# Mutating a minibinder against a Pyramidobacter DUF559 protein

The surface covered by this binder lies mostly on helices toward the C-terminal end of the target, with a small patch from near its N-terminus. The target is a DUF559 domain-containing protein from Pyramidobacter, and the sequence may represent one domain of it.

Target sequence: MLKNDFAKSISKNTDESFELEFAFAAPERRWRADIAFPRVKVAVEIDGGTWTLGRHNRPGSVLKDMEKGNGYATRGWLVFHAPWEWIEDGEKVSELKEAVCKAIEKRQIEIFYGLGR

The binder was a helical minibinder of 77 residues.

Starting sequence: KSMELFEAAMEAKDIVEDSPLSYAKKIPIIKKIIDALKELLATAKDEFDRKEIKLIINLFKRFLSKTIRKLKKEEAQ

Folding the sequences together gives this model.
Amino acid sequence: MLKNDFAKSISKNTDESFELEFAFAAPERRWRADIAFPRVKVAVEIDGGTWTLGRHNRPGSVLKDMEKGNGYATRGWLVFHAPWEWIEDGEKVSELKEAVCKAIEKRQIEIFYGLGR
Amino acid sequence: KSMELFEAAMEAKDIVEDSPLSYAKKIPIIKKIIDALKELLATAKDEFDRKEIKLIINLFKRFLSKTIRKLKKEEAQ
């Protein structure tokens, strides 16, 4: 619910389409971005278990997170990570939205004018 | 493709952002710039020009939202 509202707010402010649970590495890998803006290759990962002994306490989870991170990097994605607590914090969510919108705008400009590619 | 409109718009944004005006005084100026861009869009027929103007309008709308948020933060003290 909050993830969808967060993505819609960014989409409205930037006029950039988003997808939830986006398979950014298909068919090579089954990795999914929580929130993706695929045209500009910007993603937001919401890490809900980081503080409460979630995924990082299981064997191999850290290595899998590193592999996924490299998967984003080699595919040209800009990835934002936020704990779930930030999405529920009005000030933190506003700061995150601003940062993500700024990144989207930069890429929109680059694509429109043919810069950097 | 020419970047003249984009460069002019970004220069205007920098002038407003860097000015010594309060956030309350910057807000109506930003709104006036957005209104002028909307008027330009209404008469523009070239597809590239229309898309460019829309992109610039979105940049200024975000600038406006950021400025409003800063004003509210000041007033909450």

All structures and outcomes here were computed by comparing predicted complexes, and none was measured. Each mutant was made from the best design so far, called the parent, and judged against it. The starting design could not be placed on the target with confidence.

## Asparagine in place of Phe6

The first mutant put asparagine in place of Phe6, in the binder's first helix, where no contacts could yet be assigned. For this mutant, predicted binding deteriorated. Its placement was also uncertain, so contacts offered no explanation, though a small polar amide has less surface to bury than a phenyl ring. The starting design remained the parent.

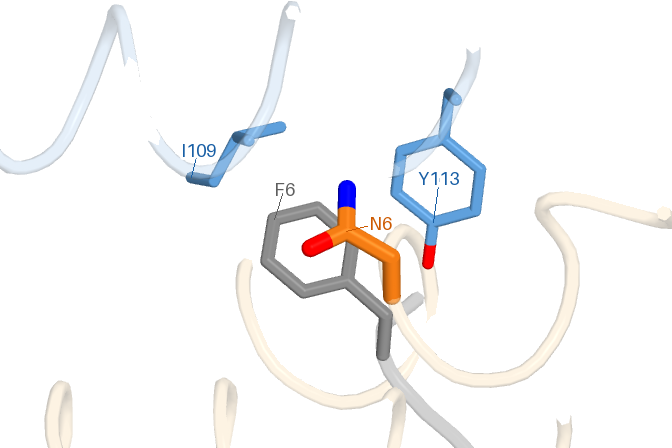
Asparagine (orange) in place of binder Phe6 (gray), with target Ile109 and Tyr113 (blue). These views use one predicted model apiece and draw its polar contacts as dashes; the description keeps to bonds found in a majority of the models.

## Isoleucine in place of Leu59

Next came isoleucine in place of Leu59, in the binder's third helix, again with no known contacts. This mutation favored binding in the prediction, and the mutant became the parent. The binder now had a defined position, with Ile59 grazing target Glu105 and Ile109. Since the two side chains are isomers, shape probably mattered: isoleucine branches closer to the backbone.

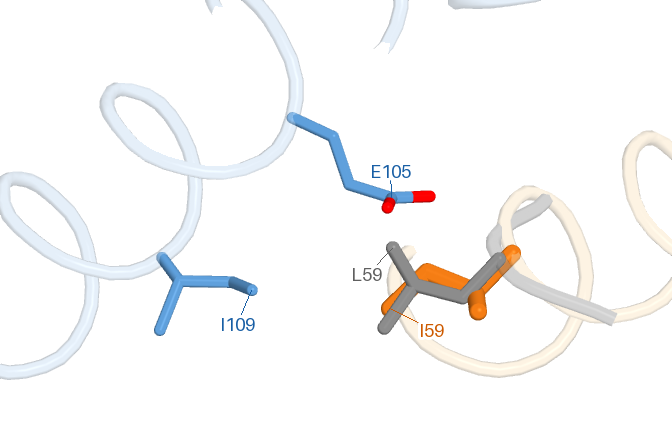
Isoleucine in place of binder Leu59, with target Glu105 and Ile109.

## Aspartate in place of Glu52

Binder Glu52, in the third helix, lay against target Phe112 and Tyr113 and hydrogen-bonded to the tyrosine. Once aspartate was introduced in its place, the modelled interaction weakened greatly, and the parent was kept. The mutant had no reliable placement. Aspartate keeps the charge but is shorter by a methylene, so it may have lacked the reach for the hydrogen bond.

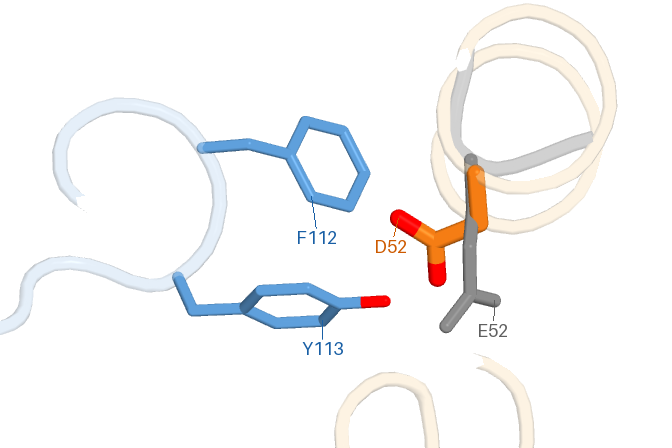
Aspartate in place of binder Glu52, overlaid on the parent's pose, with target Phe112 and Tyr113.

## Valine in place of Ile59

This mutant carried valine in place of Ile59, which lightly touched target Glu105 and Ile109. The mutation was predicted to be about neutral for binding and was not adopted. Val59 brushed only target Glu105. Elsewhere, binder Leu55 lost its contact with target Ile109, while binder Asn58 gained a hydrogen bond to target Asp15. Valine shares isoleucine's branching at the beta carbon, which may have mattered more than size.

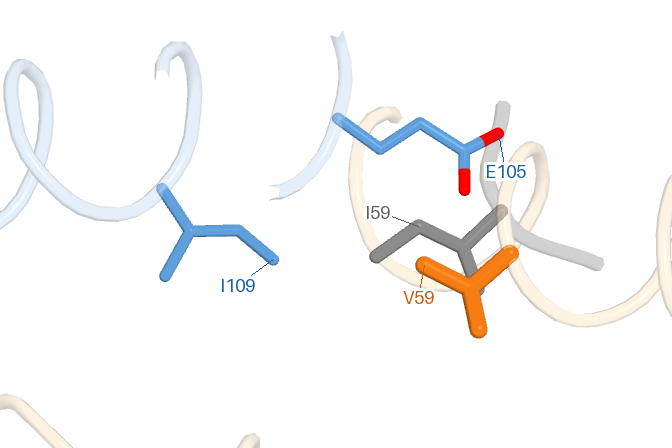
Valine in place of binder Ile59, with target Glu105 and Ile109.

## Isoleucine in place of Lys51

Lys51, in the binder's third helix, rested on target Phe112. With isoleucine in its place, the binder was expected to bind more avidly, and this mutant became the parent. Ile51 kept the contact, and a hydrocarbon side chain plausibly suited the aromatic ring better than a flexible, charged one. Binder Asn58 gained a hydrogen bond to target Asp15. Binder Arg62 gained contact with target Glu98 and left target Cys101, while binder Lys66 no longer pressed on that glutamate.

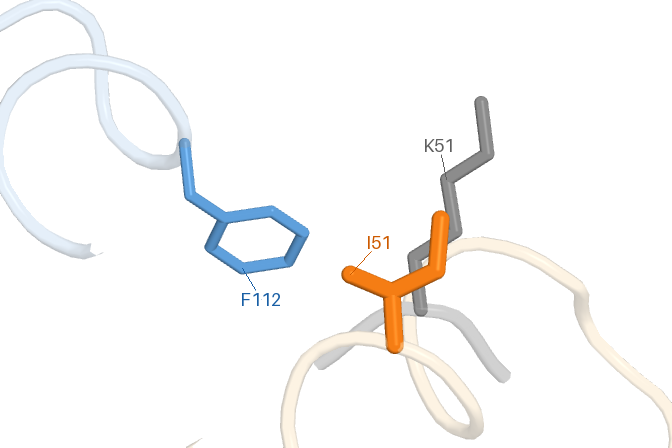
Isoleucine in place of binder Lys51, with target Phe112.

## Tryptophan in place of Phe6, histidine in place of Phe48

This mutant combined tryptophan in place of Phe6 with histidine in place of Phe48. Phe6 lay against target Ile109 and Tyr113, and Phe48, in the third helix, against target Phe112 and Tyr113. The mutant was a weaker predicted binder than the parent and was dropped. Trp6 kept both neighbors, but His48 retained only target Phe112. The smaller, more polar histidine may have covered the aromatic patch poorly, though tryptophan's bulk could also have been responsible.

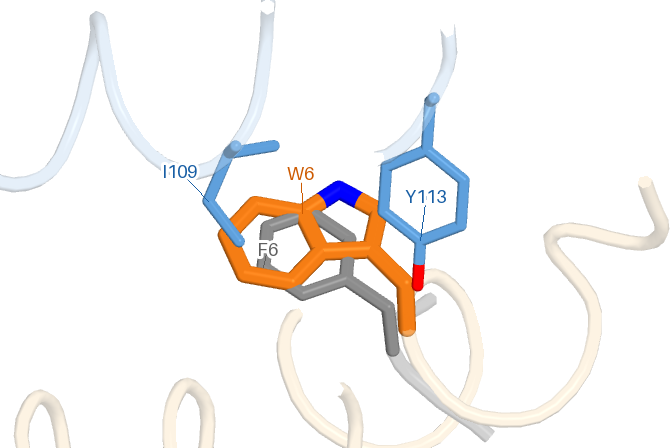
Tryptophan in place of binder Phe6, with target Ile109 and Tyr113.

## Tyrosine in place of Phe6, arginine in place of Lys54

Here tyrosine in place of Phe6 was paired with arginine in place of Lys54. Phe6 touched target Ile109 and Tyr113, while Lys54, in the third helix, had no lasting contact. For this mutant, binding probably improved according to the prediction, and both mutations were carried forward. Tyr6 preserved the ring's contacts, Arg54 just reached target Asp15, and binder Arg69 settled against target Ser94. Arginine's longer reach toward an acid may have helped, but the two mutations could not be separated.

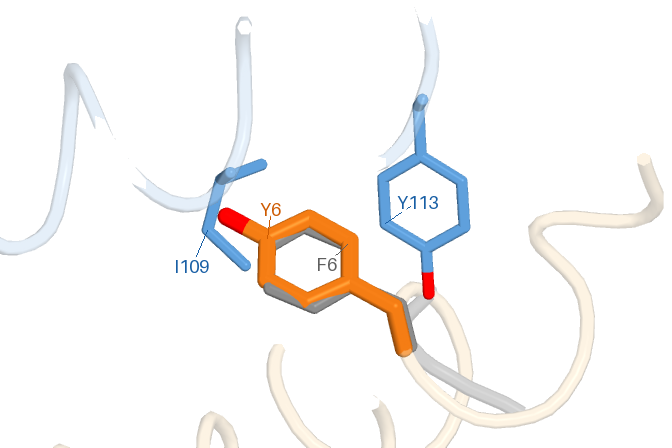
Tyrosine in place of binder Phe6, with target Ile109 and Tyr113.

## Threonine in place of Lys32, alanine in place of Asp35

The binder's second helix received threonine in place of Lys32 and alanine in place of Asp35. Neither original residue made steady contact with the target. The pair had an essentially neutral influence on computed binding, and the parent stayed. The new side chains also stood clear of the target, which probably explained the tolerance.

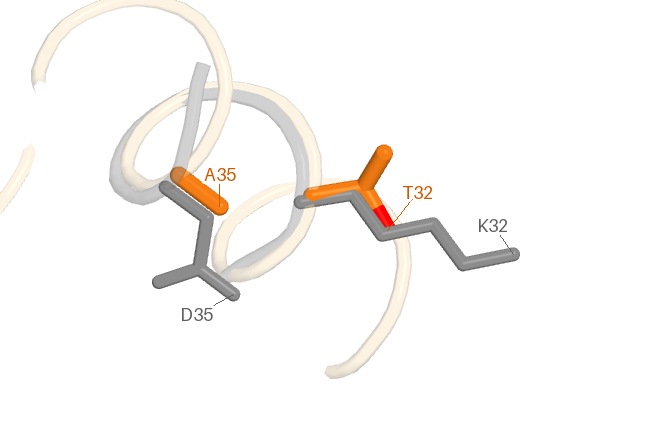
Threonine in place of binder Lys32 and alanine in place of Asp35, with no target residue near enough to draw.

## Tyrosine in place of Arg62

Arg62, in the binder's third helix, lay across target Glu98, Cys101, Lys102 and Glu105, forming salt bridges with the glutamates. Once tyrosine took its place, the predicted interaction weakened sharply, and the mutant was discarded. Tyr62 touched target Glu98 and Cys101 and hydrogen-bonded to the backbone of Glu98. That neutral bond apparently could not replace a positive charge between acidic side chains.

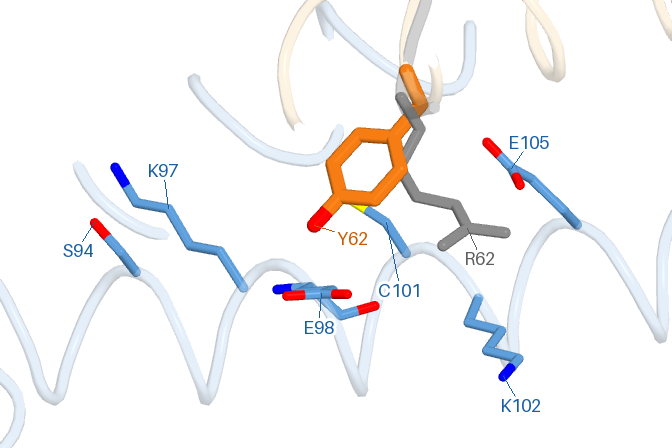
Tyrosine in place of binder Arg62, with target residues including Glu98, Cys101, Lys102 and Glu105.

## Leucine in place of Ser2

The next mutation was leucine in place of Ser2, which sat in the binder's N-terminal loop and skimmed target Tyr113. It was predicted to be highly detrimental to binding and was not kept. Leu2 skimmed the same tyrosine. Far away, binder Arg62 lost packing against target Glu98, and binder Arg69 traded target Ser94 for a salt bridge with that glutamate. These shifts did not clearly explain so large a loss. Serine often caps the start of a helix, a role leucine cannot fill, but that was only a possibility here.

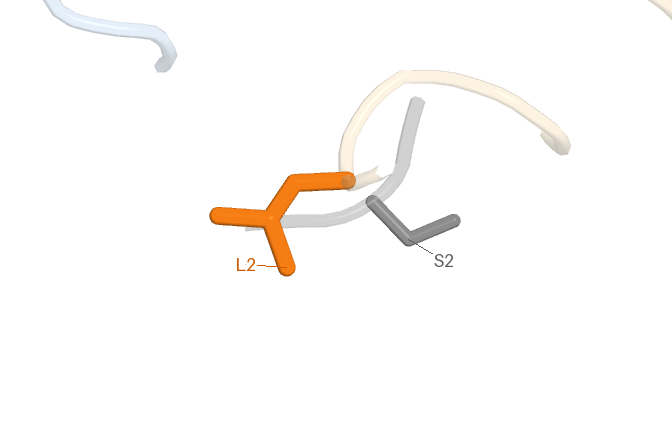
Leucine in place of binder Ser2, with no target residue near enough to draw.

## Leucine in place of Ile59, lysine in place of Arg62

This mutant had leucine in place of Ile59 and lysine in place of Arg62. Ile59 now sat against target Glu105 and Ile109, and Arg62 bridged target Glu98 and Glu105. With these mutations, the binder was expected to bind far less avidly, and the parent was retained. No dependable placement emerged. Leu59 had also accompanied the uncertain starting placement, so lysine, although it lacks arginine's broad guanidinium group, could not be singled out.

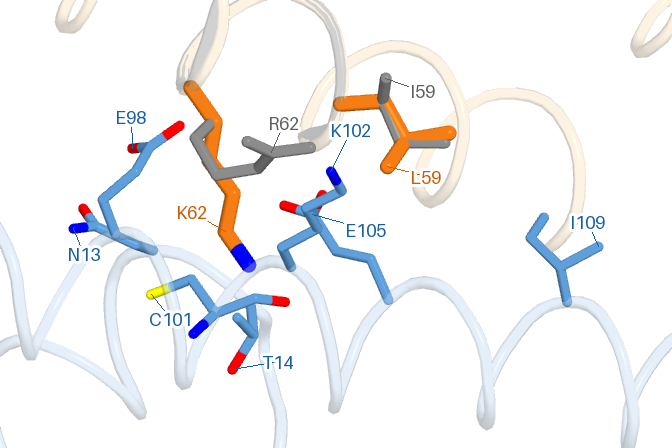
Leucine in place of binder Ile59 and lysine in place of Arg62, overlaid on the parent's pose, with target residues including Glu98, Glu105 and Ile109.

## Phenylalanine in place of Glu52

Phenylalanine in place of Glu52 set a ring where the glutamate touched target Phe112 and hydrogen-bonded to target Tyr113. The mutant was a much weaker predicted binder than the parent and was set aside. It could not be positioned confidently. Aromatic neighbors might seem to invite another ring, but phenylalanine cannot accept the tyrosine's hydrogen bond as a carboxylate does.

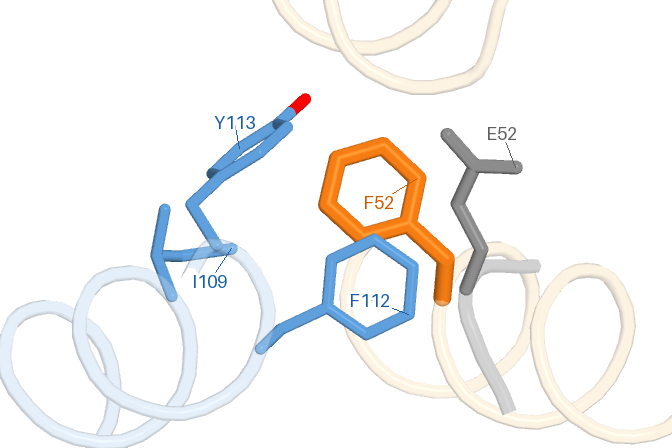
Phenylalanine in place of binder Glu52, with target Ile109, Phe112 and Tyr113.

## Valine in place of Ile51, arginine in place of Lys73

Valine in place of Ile51 was combined with arginine in place of Lys73. Ile51 rested on target Phe112, and Lys73, late in the third helix, formed a salt bridge with target Glu91. For this mutant, predicted binding persisted nearly unchanged, so the parent stayed. Both contacts survived, presumably because each replacement conserved the relevant property: hydrophobicity at position 51 and positive charge at 73.

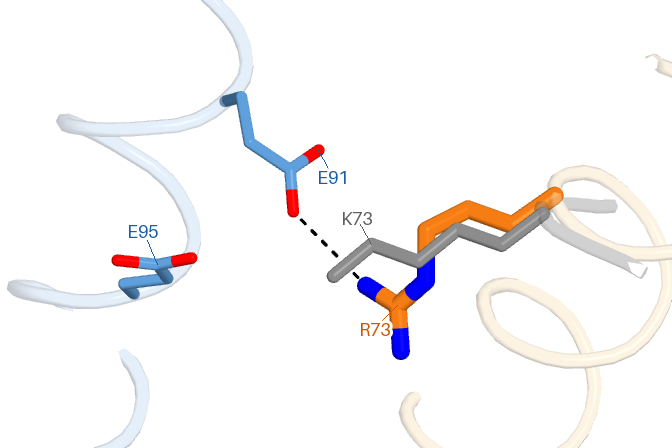
Arginine in place of binder Lys73, with target Glu91 and Glu95.

## Glutamate in place of Ile59

This mutant put glutamate in place of Ile59, the neighbor of target Glu105 and Ile109. The mutation strongly disfavored modelled binding and was rejected. The binder's position became uncertain. A carboxylate there would face both a like charge and a hydrophobic side chain, and it lacks the beta branch common to isoleucine and valine.

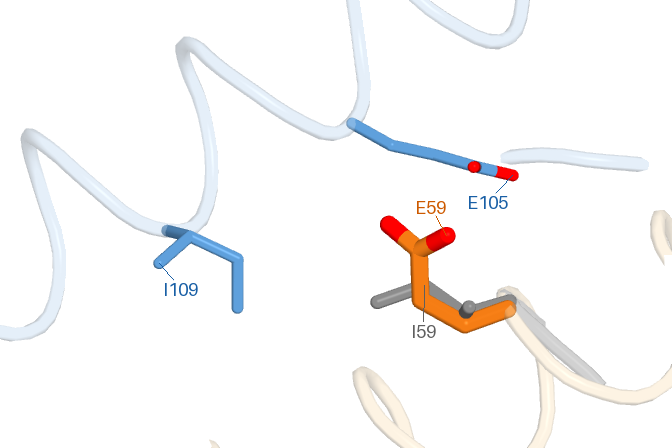
Glutamate in place of binder Ile59, overlaid on the parent's pose, with target Glu105 and Ile109.

## Isoleucine in place of Glu52, histidine in place of Arg62

Isoleucine in place of Glu52 came with histidine in place of Arg62. Glu52 hydrogen-bonded to target Tyr113, and Arg62 paired with target Glu98 and Glu105. Once both were introduced, the computed interaction weakened severely, and the parent was unchanged. No trustworthy placement remained. Isoleucine's side chain cannot hydrogen-bond, and histidine is short and mostly uncharged, so either could have caused the loss.

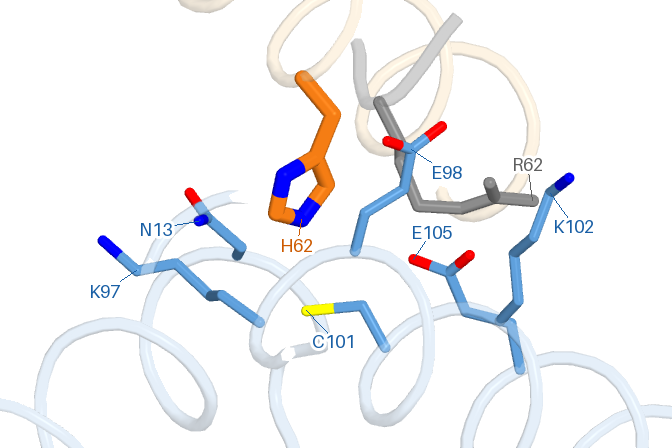
Histidine in place of binder Arg62, with target residues including Glu98, Cys101, Lys102 and Glu105.

## Leucine in place of Glu52

Leucine in place of Glu52 offered a side chain of similar size beside the glutamate's partners, target Phe112 and Tyr113. It was predicted to be very detrimental to binding and was not carried forward. Leu52 touched Phe112 but lost Tyr113 and the hydrogen bond. Binder Met3, Ile59 and Arg62 also lost packing against target Leu115, Ile109 and Glu98, respectively. New contacts from binder Phe48 to target Gly116 and binder Lys66 to target Glu98 did not compensate. Together, the position 52 mutants suggested that glutamate's length and hydrogen bond helped hold the interface in register.

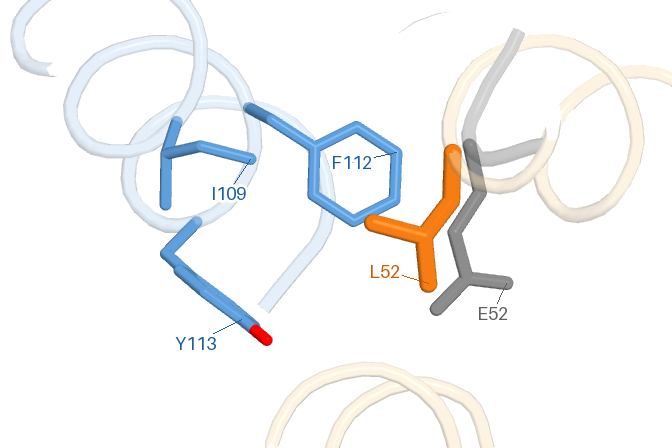
Leucine in place of binder Glu52, with target Ile109, Phe112 and Tyr113.

## Phenylalanine in place of Leu5, aspartate in place of Glu47, glutamate in place of Lys66

This mutant carried phenylalanine in place of Leu5 in the first helix, with aspartate in place of Glu47 and glutamate in place of Lys66 in the third. Only Lys66 reached the target, grazing Glu98. With these mutations, the binder was expected to bind more avidly, and the mutant became the parent.

Phe5 and Asp47 made no steady contact, and Glu66 lay against target Glu98 despite their like charges. Binder Arg62 gave up that glutamate, while binder Arg69 left target Ser94 to form a salt bridge with it. Binder Phe48 gained packing against target Tyr113. The rearrangement may have outweighed the repulsion, but no individual mutation could be credited.

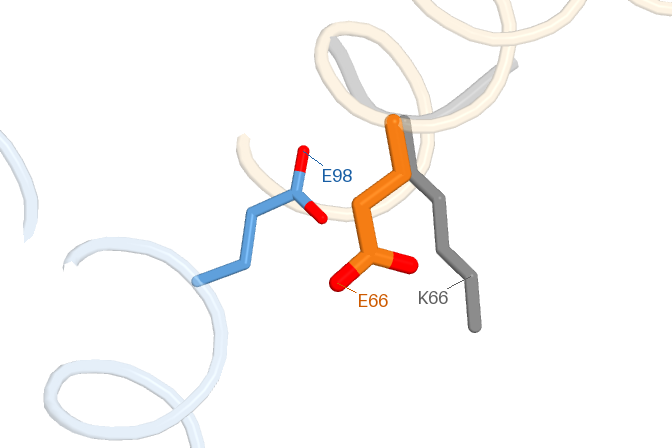
Glutamate in place of binder Lys66, with target Glu98.

## Threonine in place of Ile53

The next mutant had threonine in place of Ile53, a third-helix residue with no persistent target contact. It was a stronger predicted binder than the parent and replaced it. Thr53 did not engage the target either, so contacts left the gain unexplained. An indirect effect on neighboring binder Glu52 or Arg54 was conceivable.

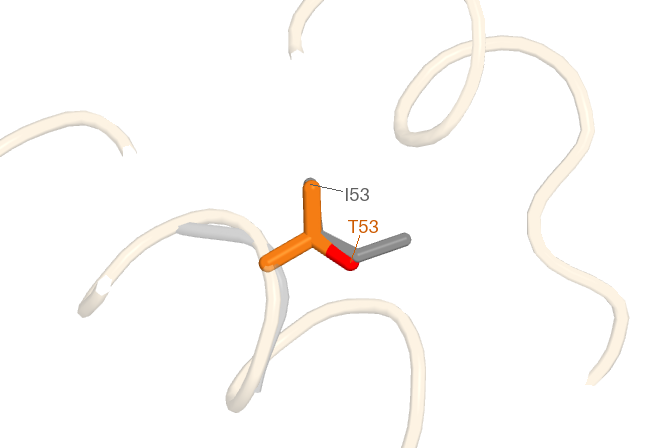
Threonine in place of binder Ile53, with no target residue near enough to draw.

## Isoleucine in place of Val16

Isoleucine in place of Val16 enlarged a first-helix residue that had no regular contact with the target. For this mutant, predicted binding stayed about the same, and the parent was kept. Ile16 also remained off the interface, where an extra methylene apparently mattered little.

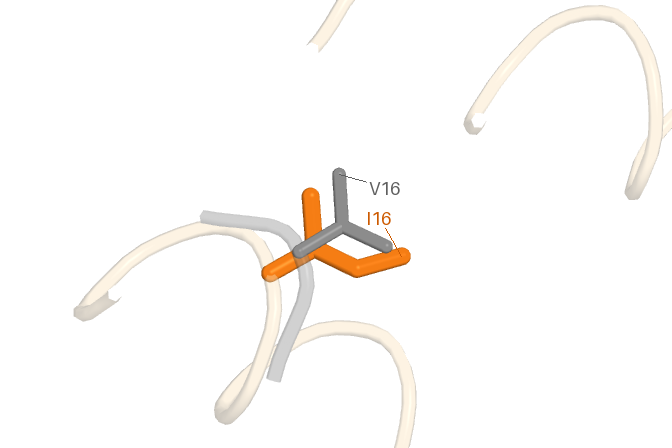
Isoleucine in place of binder Val16, with no target residue near enough to draw.

## What the target wants from a binder

The best design was the Thr53 mutant, which also carried Phe5, Tyr6, Asp47, Ile51, Arg54, Ile59 and Glu66. Its predicted binding was far better than the starting design's, and its interface was modelled with confidence.

Final sequence: KSMEFYEAAMEAKDIVEDSPLSYAKKIPIIKKIIDALKELLATAKDDFDRIETRLIINIFKRFLSETIRKLKKEEAQ

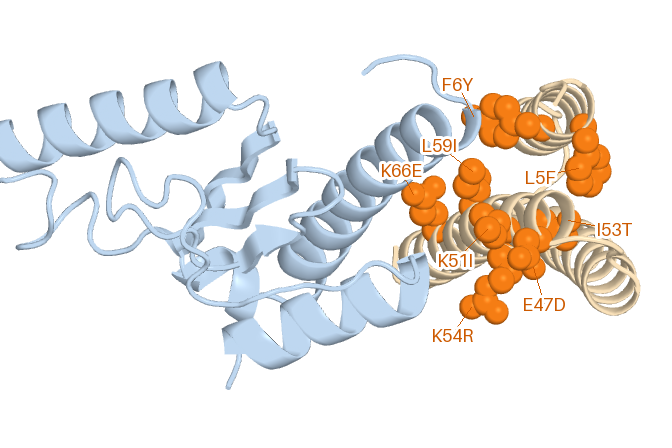
The final complex, with the target pale blue, the binder pale orange and side chains that differ from the start as orange spheres.

The predictions favored nonpolar cover for target Ile109, Phe112, Tyr113 and Leu115, supplied by binder Met3, Tyr6, Phe48, Ile51 and Leu55. Within that patch they favored glutamate at binder position 52, hydrogen-bonded to target Tyr113. At binder position 59 they preferred a beta-branched hydrophobic residue, either isoleucine or valine.

Along the rest of the third helix, the predictions favored positive side chains facing the target's acids. Binder Arg54 paired with target Asp15, Arg62 with target Glu105, Arg69 with target Glu91 and Glu98, and Lys73 with target Glu91, where arginine also served. Binder Asn58 added a hydrogen bond to target Asp15. Binder Glu66 was accommodated beside target Glu98, but was never shown to help by itself.

The predictions argued against shortening binder Glu52 or making it hydrophobic, against leucine or glutamate at position 59, and against leucine at position 2. Every mutant lacking Arg62 also fared far worse, although only tyrosine was tested alone. Positions away from the interface were mostly tolerant, but Thr53 showed that they could still shift predicted binding.